# Reading an antibody interface on a spore coat protein U domain

The surface this antibody Fv covers is mostly loops, where hydrophobic side chains surround a lysine, with charged and polar strand residues nearby. It belongs to a spore coat protein U domain-containing protein. The structures and binding outcomes here are all predictions, with no experimental measurements behind them.

Target: MNREIPCGNVRTIVPTALLLLGLMVSSSAQAEPVISTKITSHALGAFAVLVVGNGLRTCVSLIYNKPVLGPDLKLNTPNDYQLYAMSTVNCQPGTSMAGLYGTLGFQGSNSGTLDISVSNSGFSYRAHR

Starting design: VH: QVQLVQSGAEVKKPGSSVKVSCKASGYTFSNYLIHWVRQAPGQGLEWMGIIQAKLGNAYYNQRFKGRVTITADESTSTAYMELSSLRSEDTAVYYCARESVRQPGADYWGQGTLVTVSS VL: DIVMTQTPLSLSVTPGQPASISCRSSQSLLYDNGDNYLHWYLQKPGQSPQLLIYKVSNRFSGVPDRFSGSGSGTDFTLKISRVEAEDVGVYYCMQDYLPPFTFGQGTKLEIK

Predicted structure:
Amino acid sequence: MNREIPCGNVRTIVPTALLLLGLMVSSSAQAEPVISTKITSHALGAFAVLVVGNGLRTCVSLIYNKPVLGPDLKLNTPNDYQLYAMSTVNCQPGTSMAGLYGTLGFQGSNSGTLDISVSNSGFSYRAHR
Amino acid sequence: QVQLVQSGAEVKKPGSSVKVSCKASGYTFSNYLIHWVRQAPGQGLEWMGIIQAKLGNAYYNQRFKGRVTITADESTSTAYMELSSLRSEDTAVYYCARESVRQPGADYWGQGTLVTVSS
Amino acid sequence: DIVMTQTPLSLSVTPGQPASISCRSSQSLLYDNGDNYLHWYLQKPGQSPQLLIYKVSNRFSGVPDRFSGSGSGTDFTLKISRVEAEDVGVYYCMQDYLPPFTFGQGTKLEIK
Repeated sequence: MNREIPCGNVRTIVPTALLLLGLMVSSSAQAEPVISTKITSHALGAFAVLVVGNGLRTCVSLIYNKPVLGPDLKLNTPNDYQLYAMSTVNCQPGTSMAGLYGTLGFQGSNSGTLDISVSNSGFSYRAHR
Repeated sequence: QVQLVQSGAEVKKPGSSVKVSCKASGYTFSNYLIHWVRQAPGQGLEWMGIIQAKLGNAYYNQRFKGRVTITADESTSTAYMELSSLRSEDTAVYYCARESVRQPGADYWGQGTLVTVSS
Repeated sequence: DIVMTQTPLSLSVTPGQPASISCRSSQSLLYDNGDNYLHWYLQKPGQSPQLLIYKVSNRFSGVPDRFSGSGSGTDFTLKISRVEAEDVGVYYCMQDYLPPFTFGQGTKLEIK
């Protein structure tokens, strides 16, 4: 699908929106760009993903092999988001799964969807519109 | 042969709770998801939630999350749905249905449990 | 919530004639693996629902080849090439792309 946001590394999401510097100084000129997320577990023991970064701390309960809505993520942030696979549905402290975490950050447009998958081998990401 | 056998019909008063059971046989219970779906008389199907039978993690339709609890007991191959604070609008047939972790679609359904809420 | 809209809501068909049921979703059901998370169920009078078609076009085991599904994204169709008396009931499309999972309103198929 050659019209979609390119699949692959989230660091390669490049904003197509023209940066309006004057509007970014204005308090009401432009909405903060975000990307919607959908999260799917392919790992039977991963019951949730904890998403942390840029002022966000959100627990996303999962359904095996089915996508669920994750949080909207800000684009063009100074720091990456951290994602932790959790062995509890409500992200209880101490239940992060050892070695099963992800890091993501992007330069992106103010639209589209990021598909996040967690497997026993790690996190993968695919952006599309 | 795959079967999902549900507990019998119930008549309940408003404000009470009901717990419907769904006993599975003829397959490996832990390899499947169990949906709960209800149907009010003369109406369509409404999804209530889903449980991964192996580990007991459930995901709820938010319009029921405060009142519905879905559980599973692997040792008896039985799933349960409990609906609390019953109202007359909860009068419906309640179905359990299984879904393979490998193939999408709820392929086998229980016979349904009629729950009638009346004063 | 993803709203599923079926048309028509009622269909009366002469035996041996074709039938077609449309299902539209309020957002795309196409996932990144190329699959559309859209399924069709039949509820015969007095019975539990039964799976007919999963992922748009795959017939479930034991479903006659006169049933077929097509579509992508937001527009889906179930076709019955030659309606038989046993096909009477209510047909539901269903999405499991995003919770809450939702069904269409149902299409009642009757024999004329």

Numbering is sequential along each chain. Binder residues are marked heavy or light; all others are the target's.

## Variant 1

Heavy Tyr59 rests against Ser61, Ile63 and Val68, while light Tyr31 hydrogen-bonds to Thr40 and touches Pro67. What do heavy Y59L and light Y31T do to binding?

Prediction: They reduce it, so the start remains the running best.

No reliable pose emerges. The smaller side chains may cover the loop less well, but their effects cannot be separated.

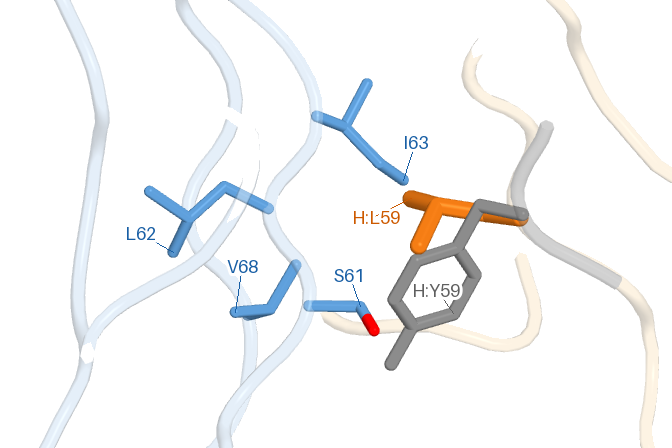
Heavy Y59L overlaid on the earlier pose, with the old side chain gray, the new one orange, and target Ser61, Ile63 and Val68 blue. In every panel, a dashed line is a polar contact in that particular model; only those that persist from model to model count as bonds in the text.

## Variant 2

Heavy Gln52 hydrogen-bonds to the Leu44 backbone, heavy Glu99 forms a salt bridge with Lys66, and light Tyr31 meets Thr40 and Pro67. Does a variant with heavy Q52N, heavy E99Y and light Y31H at least match the running best?

Prediction: No, it falls far short.

Its placement is uncertain. Losing the charge opposite Lys66 is one plausible cause.

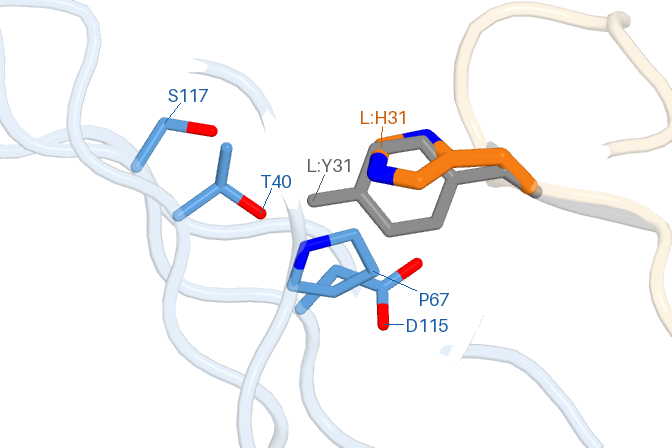
Light Y31H overlaid on the earlier pose, near target Thr40 and Pro67.

## Variant 3

Heavy Glu99 pairs with Lys66, whereas light Leu30 has no steady target contact. With heavy E99G and light L30Y, would binding stay the same?

Prediction: No, it would drop sharply.

The new contacts are unresolved, but suspicion falls on heavy E99G, which removes a salt bridge.

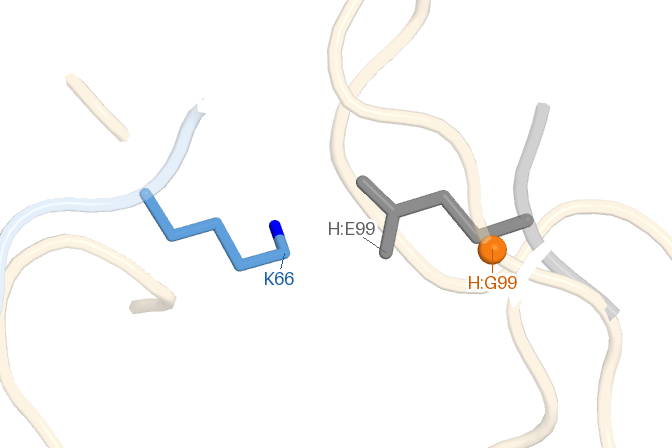
Heavy E99G overlaid on the earlier pose, near target Lys66.

## Variant 4

Heavy Val101 touches Tyr64, and its backbone hydrogen-bonds to Asn65. How does heavy V101Y affect binding?

Prediction: Binding is about the same, and the edit is not kept.

Tyrosine preserves both contacts and reaches Leu44, so added contact need not bring a gain.

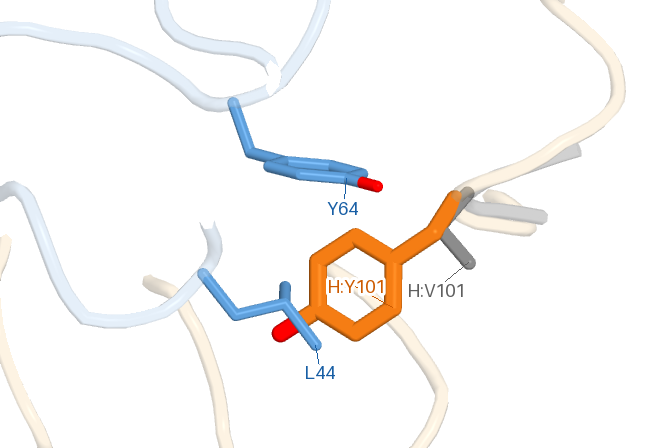
Heavy V101Y beside target Leu44 and Tyr64.

## Variant 5

Heavy V101G removes the side chain that touches Tyr64. Is this variant at least as good as the running best?

Prediction: No, it falls short.

No dependable pose results. Glycine probably gives up useful packing and may loosen heavy CDR3.

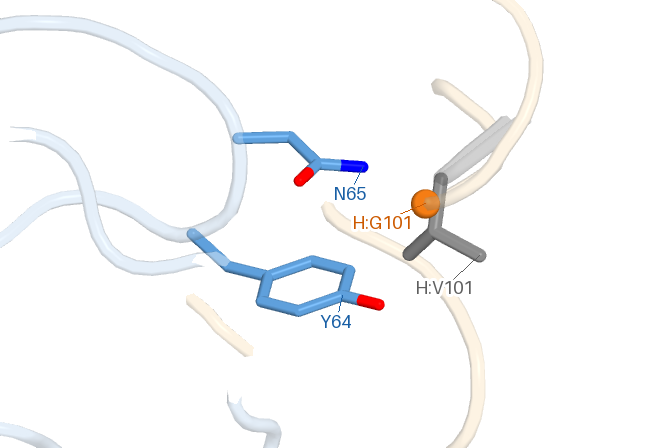
Heavy V101G beside target Tyr64 and Asn65.

## Variant 6

Heavy Leu33 grazes Tyr64 and Lys66, heavy Gln52 bonds to Leu44, and heavy Tyr59 covers Ser61, Ile63 and Val68. Would heavy L33F, Q52Y and Y59I leave binding unchanged?

Prediction: No, it would decrease greatly.

With the pose unsettled, crowding by the new rings and lost packing at heavy 59 are only possibilities.

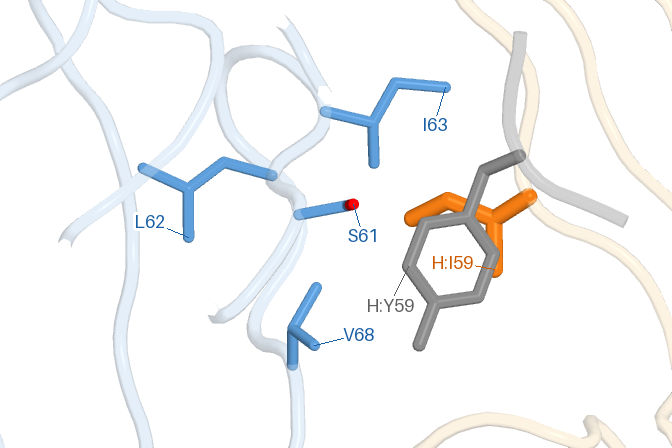
Heavy Y59I beside target Ser61, Ile63 and Val68.

## Variant 7

Heavy Y59V and light Y31S shrink the tyrosines lying against Ile63 and Pro67, respectively. What is the consequence for binding?

Prediction: Greatly reduced binding.

The binder cannot be placed reliably. These residues are smaller than those in variant 1 and fare worse, suggesting that bulk matters at one or both sites.

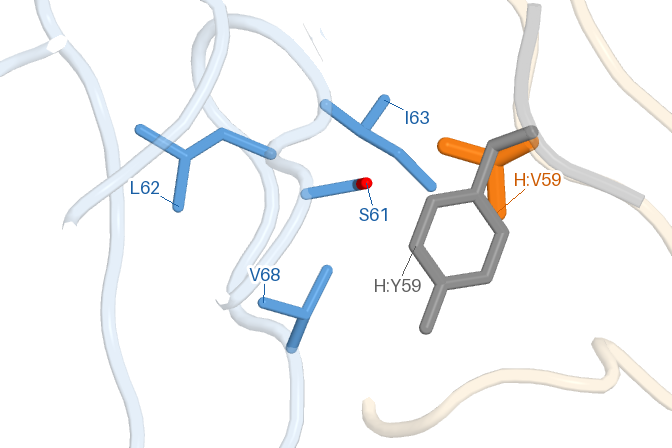
Heavy Y59V overlaid on the earlier pose, near target Ser61, Ile63 and Val68.

## Variant 8

Heavy Glu99 pairs with Lys66, and light Leu98 nestles among Lys38, Pro67, Val68 and Leu69. Can heavy E99Q with light L98I equal the running best?

Prediction: No, it falls well below, and the start still leads.

There is no trustworthy pose. Both edits preserve size, so the lost charge or the altered branching may be responsible.

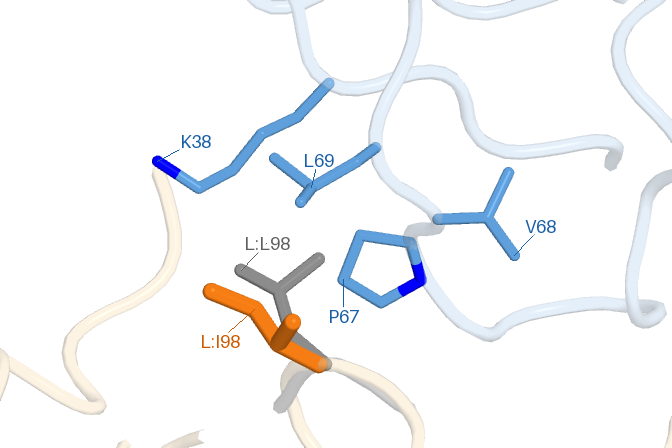
Light L98I overlaid on the earlier pose, near target Lys38, Pro67, Val68 and Leu69.

## Variant 9

Heavy Asn57 touches Phe47, and heavy Val101 meets Tyr64 and Asn65. If heavy N57Q and V101L were the only differences, would binding remain the same?

Prediction: No, it would increase. Both edits join the running best.

The longer heavy Gln57 keeps Phe47 and hydrogen-bonds to the backbones of Ser87 and Val89. Heavy Leu101 adds Leu44, and heavy Gln52 now touches Phe47. Reaching Leu44 brought no gain in variant 4, which hints at the new bonds, though neither edit is isolated.

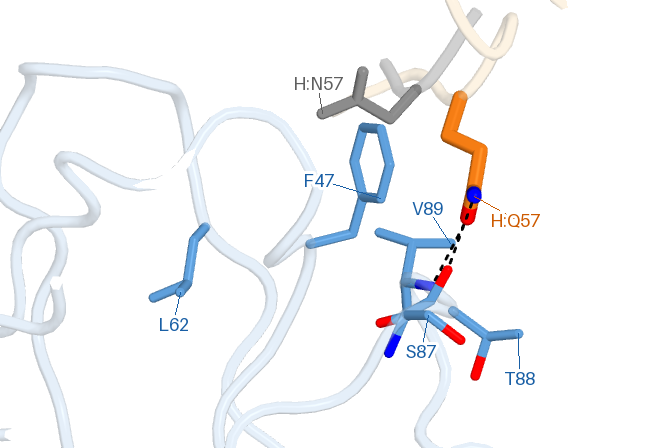
Heavy N57Q beside target Phe47, Ser87 and Val89.

## Variant 10

Light Tyr31 bonds to Thr40 and leans on Pro67. What does light Y31H alone do to binding?

Prediction: It enhances binding and is carried forward.

Histidine keeps Pro67 but loses the hydrogen bond, so the contacts do not explain the gain. Variant 2 probably suffered from its heavy-chain edits.

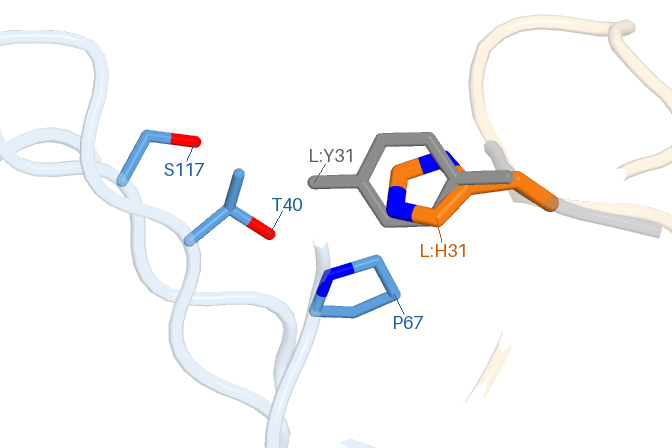
Light Y31H beside target Thr40 and Pro67.

## Variant 11

Heavy Tyr59 covers Ser61, Ile63 and Val68; heavy Leu101 meets Leu44, Tyr64 and Asn65; light Tyr37 touches Pro67. Do heavy Y59L, heavy L101V and light Y37K clear the bar of the running best?

Prediction: No, they miss it widely.

The pose shifts. Heavy Leu59 retains only Val68, heavy Val101 only Tyr64, and light Lys37 merely brushes Asn65. Heavy Gln52 loses its Leu44 bond and Phe47 contact. New packing by heavy Leu33 and Ile50 around Lys66 apparently cannot compensate.

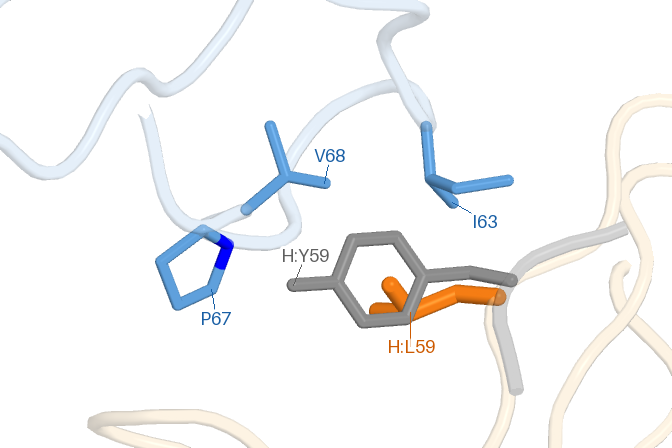
Heavy Y59L, with the old binder overlaid on the new pose, near target Ile63, Pro67 and Val68.

## Variant 12

Heavy Gln52 bonds to Leu44, heavy Leu55 touches Phe47, and light Asp96 forms a salt bridge with Lys66. Would binding hold steady with heavy Q52Y, heavy L55I and light D96E?

Prediction: No, it would fall steeply.

The geometry is uncertain. Tyrosine may not fit at heavy 52, or the longer acid may align poorly with Lys66.

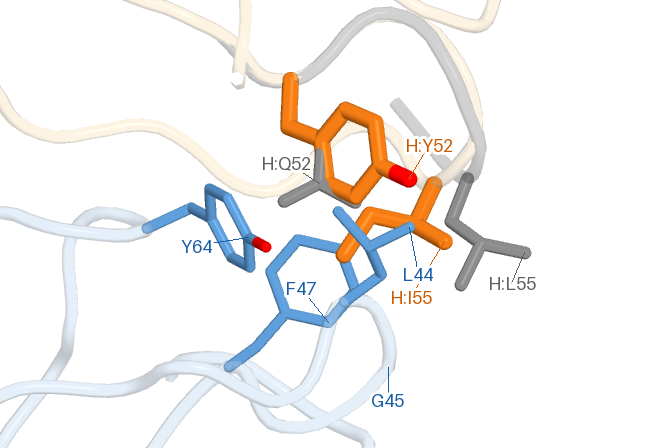
Heavy Q52Y and L55I overlaid on the earlier pose, near target Leu44 and Phe47.

## Variant 13

Light His31 touches Pro67. Light Asp32 makes a salt bridge and a backbone hydrogen bond with Arg126 and touches His128, but sits against the like-charged Asp115. Light Val56 has no steady contact. How do light H31Y, D32H and V56A change binding?

Prediction: They enhance it, and all three are kept.

Light Tyr31 regains Thr40, and light Tyr37 bonds to the Asn65 backbone. Light His32 lies against Asp115 and Arg126 without the former bonds, while light Ala56 makes no lasting contact. Since tyrosine at light 31 earlier trailed histidine, relief of repulsion from Asp115 is a plausible, unproven explanation.

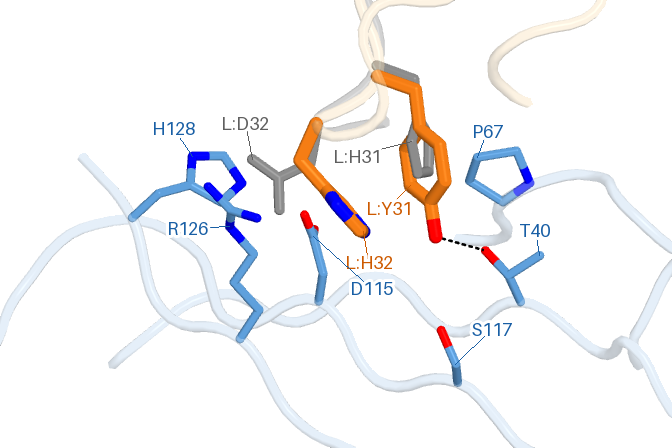
Light D32H and H31Y beside target Thr40, Pro67, Asp115 and Arg126.

## Variant 14

Heavy Gln52 engages Leu44 and Phe47, heavy Leu55 touches Phe47, and light Leu98 spans Pro67, Val68 and Leu69. Do heavy Q52I, heavy L55Y and light L98Y measure up to the running best?

Prediction: No, they fall far behind.

Heavy Tyr55 adds Leu44 and Gly45, but heavy Ile52 keeps only Phe47, light Tyr98 loses Pro67, and heavy Gln57 loses its backbone partners. Extra packing seems a poor substitute for those hydrogen bonds.

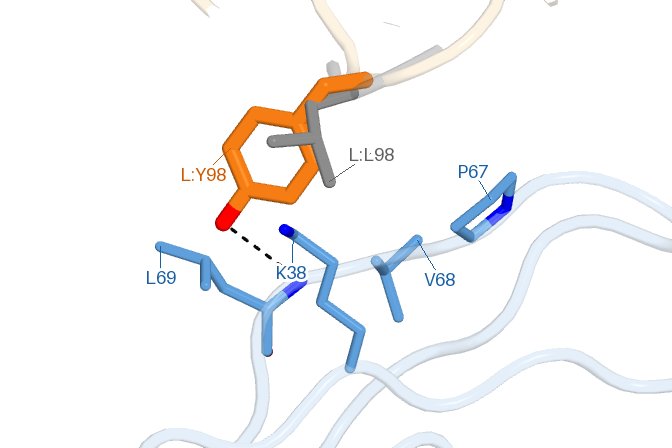
Light L98Y beside target Pro67, Val68 and Leu69.

## Variant 15

Heavy Gln57 bonds to Ser87 and Val89, and heavy Tyr59 covers Ser61, Ile63 and Val68. With only heavy Q57V and Y59F, would binding be unchanged?

Prediction: No, it would decrease, so neither edit is kept.

Heavy Phe59 preserves the ring's contacts. Heavy Val57 touches Phe47 and Val89, but its side chain cannot hydrogen-bond, and heavy Gln52 loses Phe47. The missing amide is the likelier cause.

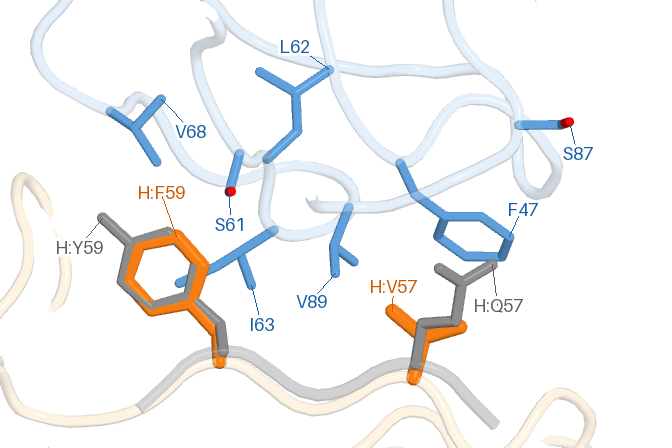
Heavy Y59F and Q57V beside target Phe47, Ile63, Ser87 and Val89.

## What this target wants

Variant 13 is the overall best, predicted to bind far better than the start. It carries heavy N57Q and V101L with light D32H and V56A.

Final design: VH: QVQLVQSGAEVKKPGSSVKVSCKASGYTFSNYLIHWVRQAPGQGLEWMGIIQAKLGQAYYNQRFKGRVTITADESTSTAYMELSSLRSEDTAVYYCARESLRQPGADYWGQGTLVTVSS VL: DIVMTQTPLSLSVTPGQPASISCRSSQSLLYHNGDNYLHWYLQKPGQSPQLLIYKASNRFSGVPDRFSGSGSGTDFTLKISRVEAEDVGVYYCMQDYLPPFTFGQGTKLEIK

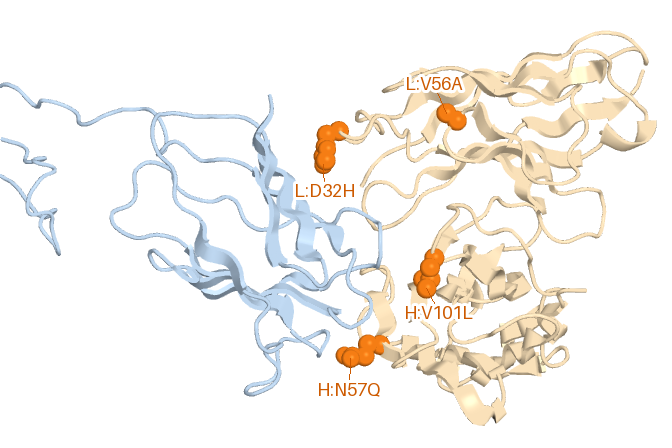
The final complex, with the target pale blue, the binder pale orange and side chains that differ from the start as orange spheres.

The predictions favor hydrophobic cover over the target's Ile63 to Leu69 loop: an aromatic ring at heavy 59 and leucines at heavy 101 and light 98, alongside heavy Ile50 and light Tyr37, Pro99 and Phe101. They favor acids at heavy 99 and light 96 around Lys66, and glutamines at heavy 52 and 57 to reach the target's backbone. Light 31 suits histidine or tyrosine against Pro67, and light 32 may prefer histidine to an acid beside Asp115.

They discourage glycine at heavy 101, aliphatic residues at heavy 59, neutralizing heavy Glu99 and replacing either glutamine. Most of these preferences come from combined edits, so they remain inferences about individual positions.